# A nanobody against a cysteine-rich CPCC domain protein

The starting design was a 125-residue nanobody set against a cysteine-rich CPCC domain-containing protein from Escherichia fergusonii. All structures here were modeled, and every verdict on binding is a prediction from those models, not a measurement.

Target sequence: MENNSSMSGIACNACGYLVFASKEDAFFEICPVCHWQNDGKTGDQYSSCNHATPNEYKKTEIFQKQIAQIVIKSKK

Starting nanobody: QVQLVESGGGSVQAGGSLRLSCAASGQTSSIDAMGWFRQAPGKEREGVAALRLSDGSTYYADSVKGRFTVSLDNAKNTVYLQMNSLKPEDTALYYCAAMEVRYYGGPPLYRKDYWGQGTQVTVSA

The predicted pose of the binder on its target:
């Protein structure tokens, strides 16, 4: 249920958006915003799942495109 | 649909080991990841360990890292949780979950729609 994300949100380790409703929901989950798989890696920690660190991923064109789509949707 | 059958729970003393099994059957080709969760009395259910089937990537909660190992036997469609150096705080009902990518008119998400019945692990001091 995506309607409950405002209550206690848990952040994606890559984009920082509060996209998960609980620790259970966040566990190993794919971020609905930036598509990072949340495997506990932060900052400059390399994630074999994602083939990047979170900091590297945030610099990619695909990441920037995904974030831009959220900004557009939120202005509606 | 997917059915998950858990086994291997029981009672042990602190420092002991147990191995949980979760056999998956049904429409298993759609499963992208499998994981173990646990719920202790009075606490929220928490993730313990997970494994992505496509490449074997794993993730562990900090509280179990170095003590628990998740593994997959593809031939049997079975995920295992090897639990070593068990502590009383590991006492919980342990659930297996299967995660599918689902599309509900938006970006793909893992859904944790399939759960086992839970198997009790009790660790005495």
């Amino acid at each position: 249920m995506e309607n409950n994300s405002s209550m206690s949100g848990i952040a994606c380790n890559a984009c920082g958006y509060l996209v998960f409703a609980s620790k259970e929901d966040a566990f190993f989950e794919i971020c609905p915003v930036c598509h990072w798989q949340n495997d506990g890696k932060t900052g400059d920690q390399y994630s074999s799942c994602n083939h990047a660190t979170p900091n590297e991923y945030k610099k990619t064109e695909i990441f920037q495109k995904q974030i831009a789509q959220i900004v557009i949707k939120s202005k509606k | 649909q997917v059915q998950l059958v858990e086994s291997g729970g029981g009672s042990v003393q602190a420092g002991g080991s147990l191995r949980l099994s979760c056999a998956a059957s049904g429409q298993t080709s759609s499963i992208d990841a499998m994981g173990w969760f646990r719920q202790a009395p009075g606490k929220e259910r928490e993730g313990v360990a997970a494994l992505r089937l496509s490449d074997g990537s794993t993730y562990y909660a900090d509280s179990v890292k170095g003590r628990f190992t998740v593994s997959l036997d593809n031939a049997k469609n079975t995920v295992y949780l090897q639990m070593n150096s068990l502590k009383p705080e590991d006492t919980a009902l342990y659930y297996c979950a299967a995660m599918e990518v689902r599309y509900y008119g938006g970006p793909p998400l893992y859904r944790k729609d399939y759960w086992g019945q839970g198997t009790q692990v009790t660790v005495s001091a």

Residues are numbered sequentially along each chain, without an antibody numbering scheme. The nanobody's A33, in CDR1, and A50, R52 and Y59, in CDR2, gathered around the target's F28. Its framework residues F37, R45 and W115 lay against the target's E24, with R45 forming a salt bridge. CDR3 reached across the target's D25, E29, I30, P32 and H35.

Each design was made from the best one so far, called the template, and compared with it.

## CDR1 and CDR2 around the target's F28

The swap L51V, in CDR2, left predicted binding about the same. Leucine had only grazed the target's F28, and the shorter valine did likewise, so there was little contact to gain or lose. The template kept L51.

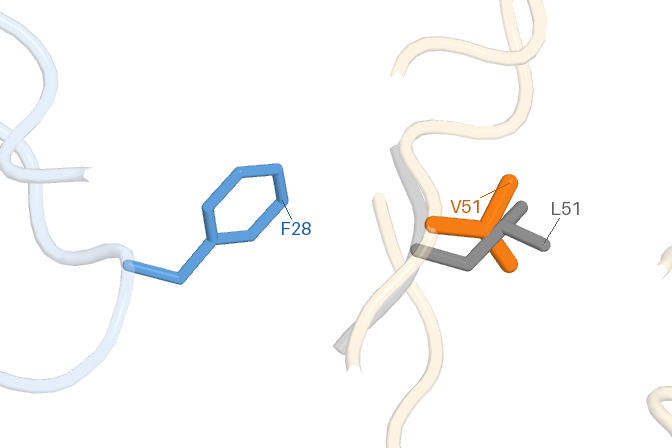
L51V beside the target's F28, with the old side chain in gray, the new one in orange and the target in blue. Here and below, any dashes link polar atoms that lie close in one sampled model; the text goes by what most predictions agree on, which may be fewer bonds.

With A50P, also in CDR2, the design ranked far lower. Alanine had rested against the target's F28, whereas the proline variant could not be placed reliably. Proline restricts the backbone and lacks an amide hydrogen, so it may have distorted this part of the binding surface.

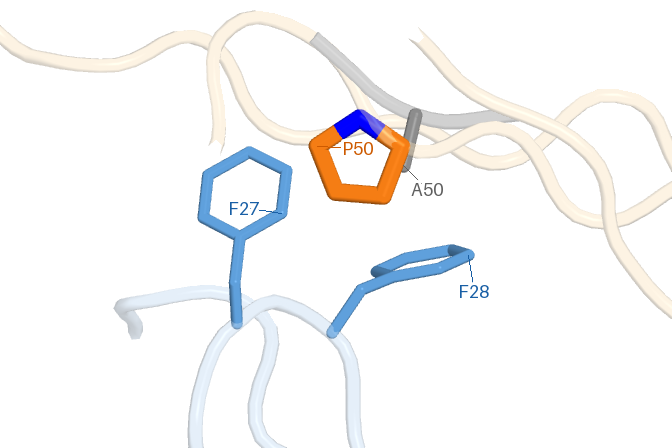
A50P laid onto the earlier pose, with the target's F27 and F28.

Y59F, farther along CDR2, made no real difference to the ranking. Phenylalanine covered the same target residues as tyrosine: F27, F28, D39 and G40. The ring therefore appeared to supply the packing without help from the hydroxyl. Tyrosine stayed in the template.

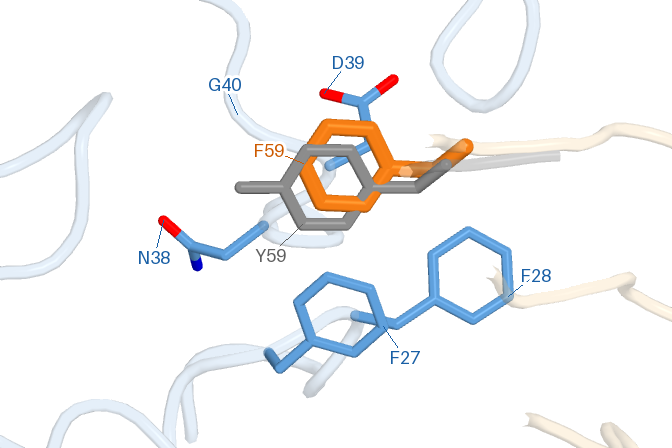
Y59F with the target's F27, F28, N38, D39 and G40.

L51G was predicted to bind about as well as the template and was not kept. Glycine, like leucine and valine, made only marginal contact with the target's F28. That the whole side chain could go suggested that it contributed little to the interface.

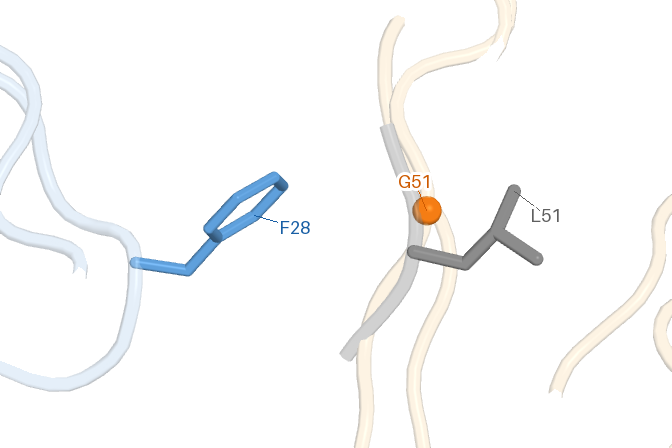
L51G near the target's F28.

The CDR1 swap A33Q was predicted to bind better. Glutamine preserved alanine's packing against the target's F28 and added a hydrogen bond to that residue's backbone. Its amide probably suited the site because it could reach a polar group on the target's strand.

The pose also shifted. In CDR3, R102 gained a salt bridge to the target's E29, Y104 met the target's H35, and L109 moved from the target's P32 to V19, while P107 lost its packing against the target's P32 and H35. The gain may thus have extended beyond one hydrogen bond. This design became the template.

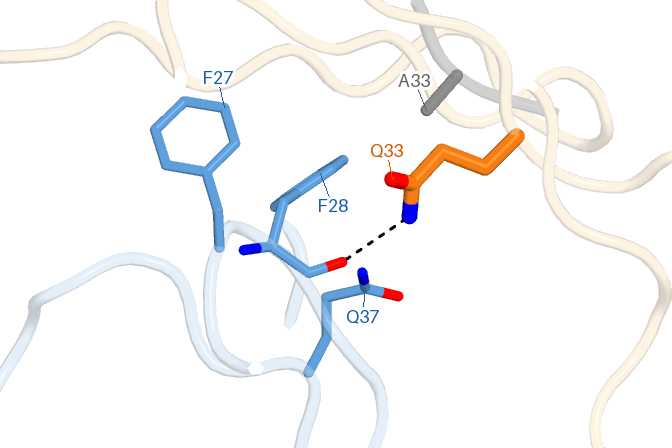
A33Q with the target's F27, F28 and Q37.

## CDR3 along the target's V19 loop and E29

The combination S57L/P107I/L109H was far less likely to bind, by the model. In the template, S57 of CDR2 had lain against the target's C49, P107 had brushed its P32, and L109 had packed against its V19 and F20. No dependable pose emerged for the variant. A polar histidine may have suited that hydrophobic patch poorly, but the three swaps could not be judged separately.

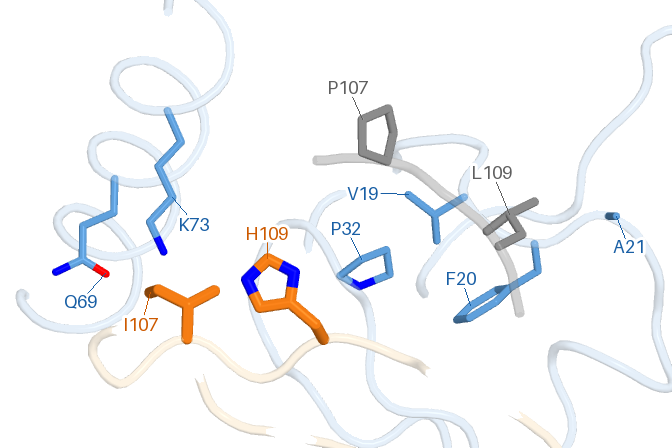
P107I and L109H laid onto the earlier pose, with target residues including V19, F20, A21 and P32.

L109M alone also ranked far lower. Leucine's fit against the target's V19 and F20 gave way to an uncertain placement of the whole nanobody. Since methionine is hydrophobic too, side-chain shape or flexibility probably mattered here as well. The template retained leucine.

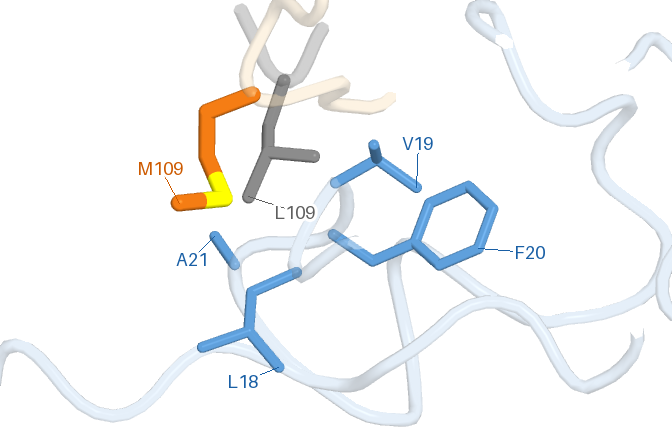
L109M with the target's L18, V19, F20 and A21.

The next CDR3 swap, Y110R, was expected to help. Since the pose shift, tyrosine had only skimmed the target's D25 and E29. Arginine packed against E29, and the nanobody's R102 gained a hydrogen bond through its backbone to the target's H35. A positive side chain plausibly suited this acidic region, although R110 formed no salt bridge in the model. Y110R was carried forward.

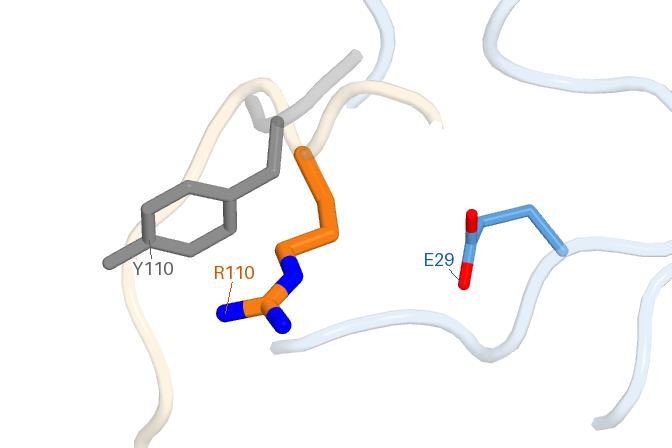
Y110R beside the target's E29.

P108M, in the same loop, left the ranking essentially unchanged. Proline had been at the fringe of the target's V19 and P32, whereas methionine settled against its V19 and V33. The added hydrophobic contact brought no clear benefit, perhaps because losing proline's rigidity offset it. The template kept P108.

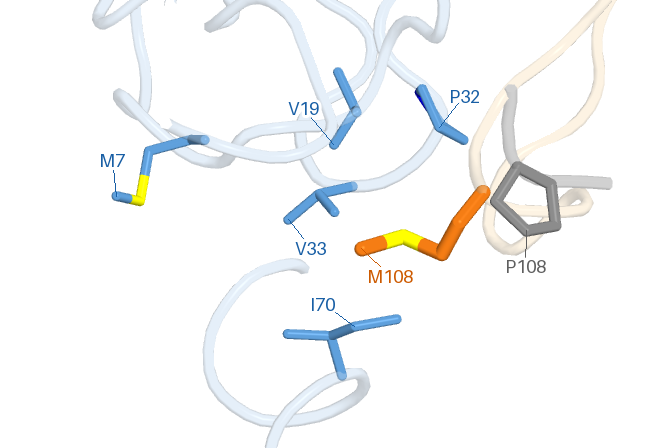
P108M with the target's M7, V19, P32, V33 and I70.

## CDR1 and CDR3 at the target's strands and loops

Q33V, in CDR1, was predicted to bind far more weakly. Valine has no side-chain group that could replace glutamine's hydrogen bond to the backbone of the target's F28, and the model found no convincing arrangement for the complex. Glutamine remained.

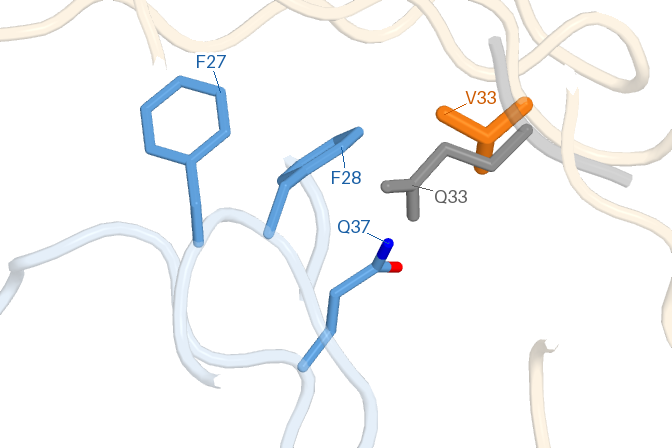
Q33V with the target's F27, F28 and Q37.

The CDR3 swap Y103T ranked level with the template and was not adopted. Both tyrosine and threonine made only glancing contact with the target's H35, so the aromatic ring seemed dispensable at this peripheral position.

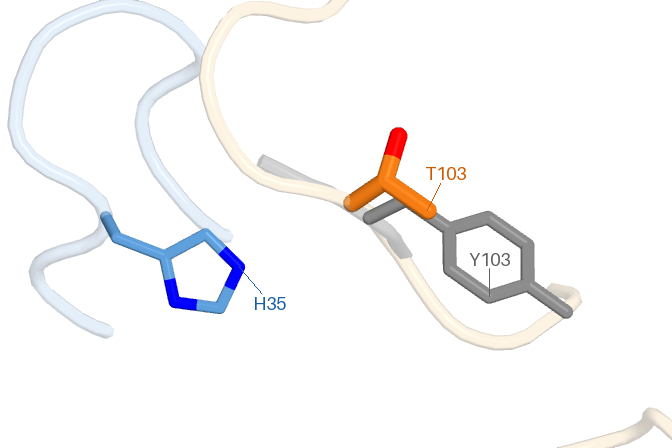
Y103T near the target's H35.

Q33I was expected to hurt binding greatly. Isoleucine still packed against the target's F28, but the hydrogen bond to its backbone was gone. Alanine, valine and isoleucine had now all ranked below glutamine, which pointed to a need for the polar amide. Branching close to the backbone may have further handicapped valine and isoleucine.

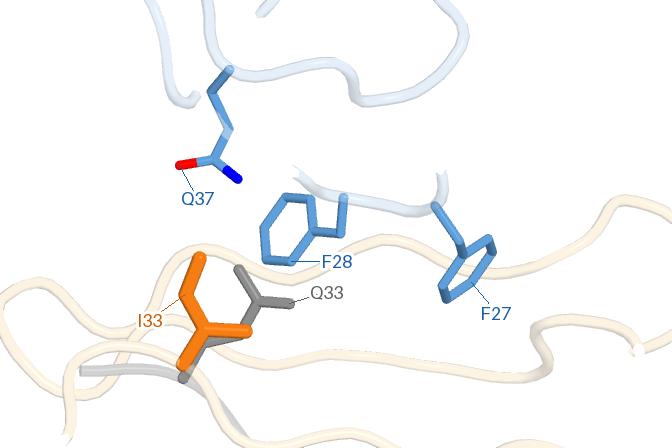
Q33I with the target's F27, F28 and Q37.

The triple CDR3 swap Y104S/P108M/L109F was predicted to bind more tightly. Phenylalanine at 109 kept leucine's backbone-to-backbone hydrogen bond with the target's V19 and its packing on V19 and F20, and also reached A21. M108 again lay against the target's V19 and V33. Other contacts were lost: Y104 had packed against the target's H35 and Q66 and hydrogen-bonded to Q66, but serine scarcely reached either, and the nanobody's R110 no longer packed on the target's E29.

Broader coverage of the hydrophobic patch was a plausible explanation, with a rigid ring perhaps fitting where methionine at 109 had not. However, P108M had been neutral alone and the other two swaps were never tested singly, so the credit belonged to the set. All three entered the template.

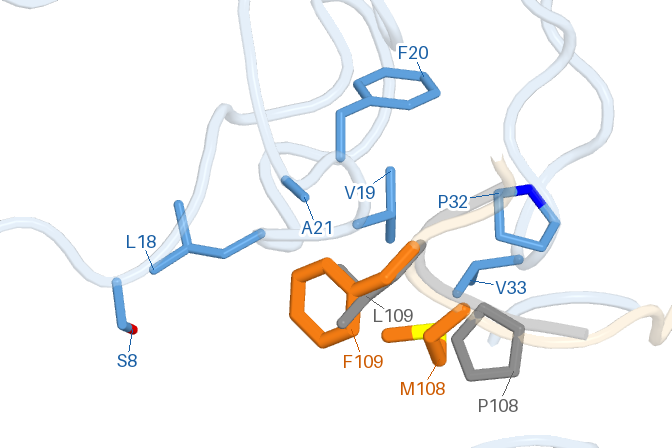
L109F and P108M with target residues including V19, F20, A21 and V33.

## Charged and polar contacts of CDR2 and CDR3

Y59D, in CDR2, was predicted to bind far worse and was discarded. Tyrosine had spanned the target's F27, F28, D39 and G40, but the aspartate variant had no trustworthy pose. Because phenylalanine had been tolerated, the likely causes were loss of the ring and a new negative charge near the target's D39.

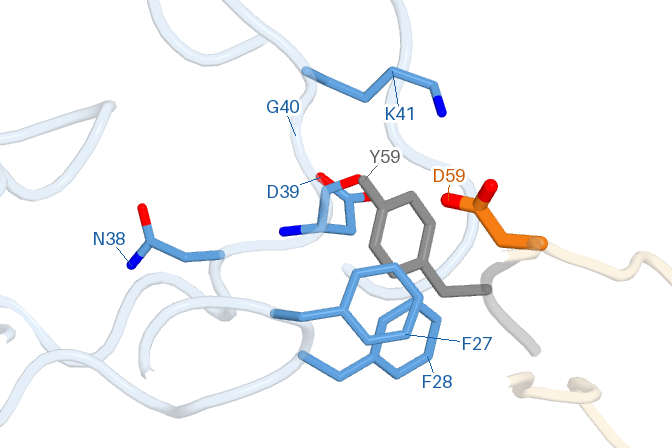
Y59D with target residues including F27, F28, D39 and G40.

R111N, in CDR3, neither raised nor lowered the ranking appreciably. Arginine's salt bridge with the target's D25 became a hydrogen bond from asparagine, and the nanobody's F109 picked up contact with the target's L18. A neutral polar partner for D25 apparently sufficed, though the template kept arginine.

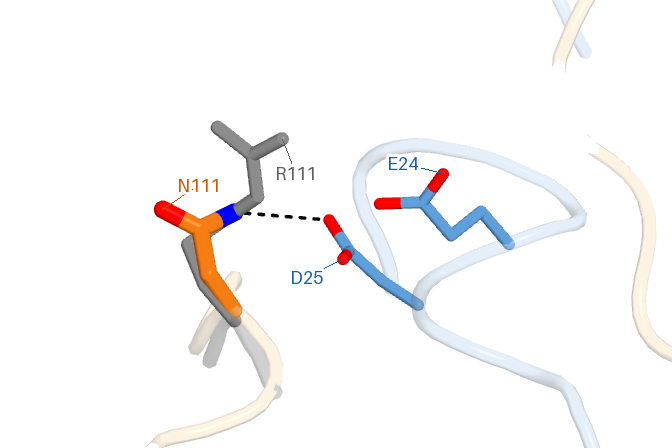
R111N with the target's E24 and D25.

S54D/R102L/K112S ranked far below the template. Position 54, in CDR2, had no stable target contact before or after. In CDR3, R102 and K112 had each formed a salt bridge with the target's E29. R102 had also packed against the target's I30, and K112 had hydrogen-bonded to the backbone of the target's D25 and F27. Neither replacement kept a lasting contact.

The pose moved, costing Q33 its hydrogen bond and both F37 and R45 key contacts with the target's E24, which now lay near the nanobody's like-charged E46. A new hydrogen bond from the nanobody's D55 to the target's S48 did not compensate. Removing two positive charges and adding a negative one probably suited this acidic face poorly, though no single swap could be blamed.

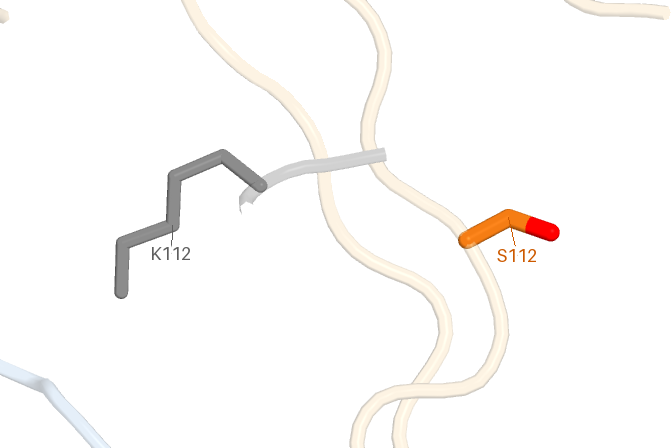
K112S, with the old binder laid onto the new pose and no target residue close enough to be drawn.

By the model, R52M/S104N/G105S was much less likely to bind, and its position on the target was uncertain. R52, in CDR2, had packed against the target's F28 and C49 and hydrogen-bonded to its Q37 and the backbone of C49. Methionine could not reproduce those bonds. The nanobody's S104 and G105 had made only faint contacts, so R52M was the likeliest cause, although the CDR3 swaps might also have altered the loop's shape.

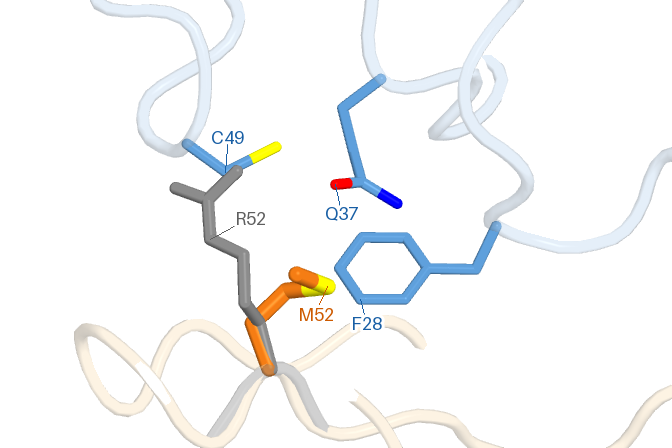
R52M laid onto the earlier pose, with the target's F28, Q37 and C49.

## The interface as a whole

The best design carried A33Q/Y104S/P108M/L109F/Y110R. It ranked far higher than the starting nanobody, and its interface was modeled with confidence.

Final nanobody: QVQLVESGGGSVQAGGSLRLSCAASGQTSSIDQMGWFRQAPGKEREGVAALRLSDGSTYYADSVKGRFTVSLDNAKNTVYLQMNSLKPEDTALYYCAAMEVRYSGGPMFRRKDYWGQGTQVTVSA

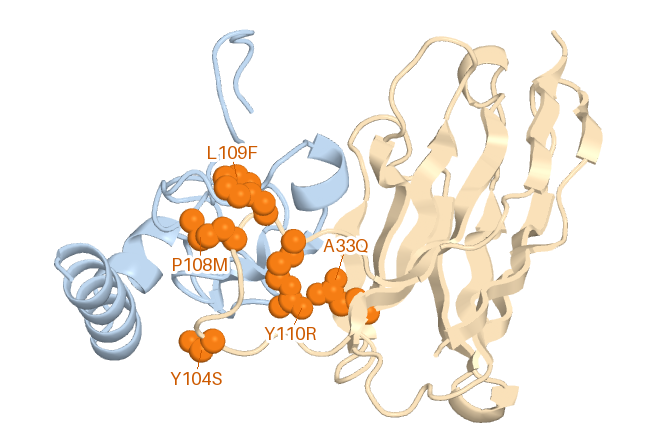
The final complex, with the target in pale blue, the binder in pale orange and the side chains that differ from the start as orange spheres.

Around the target's F27 and F28, the predictions favored a binder with glutamine at 33 to bond to the backbone, alanine at 50 and an aromatic ring at 59. They also supported keeping R52, with its bonds to the target's Q37 and C49, though it was never changed alone.

On the hydrophobic patch formed by the target's V19, F20, A21 and V33, they favored M108 and F109, in combination with S104. Along the target's acidic E24, D25 and E29, the preferred designs kept R45, R102 and K112 as salt-bridge partners, with the untested F37 and W115 packing against E24. Arginine was preferred to tyrosine at 110, while 111 accepted arginine or asparagine, and 51 and 103 tolerated smaller side chains.

The predictions argued against valine or isoleucine at 33, proline at 50, aspartate at 59 and methionine at 109, and against combinations that stripped the binder of positive, hydrogen-bonding side chains at 52, 102 and 112.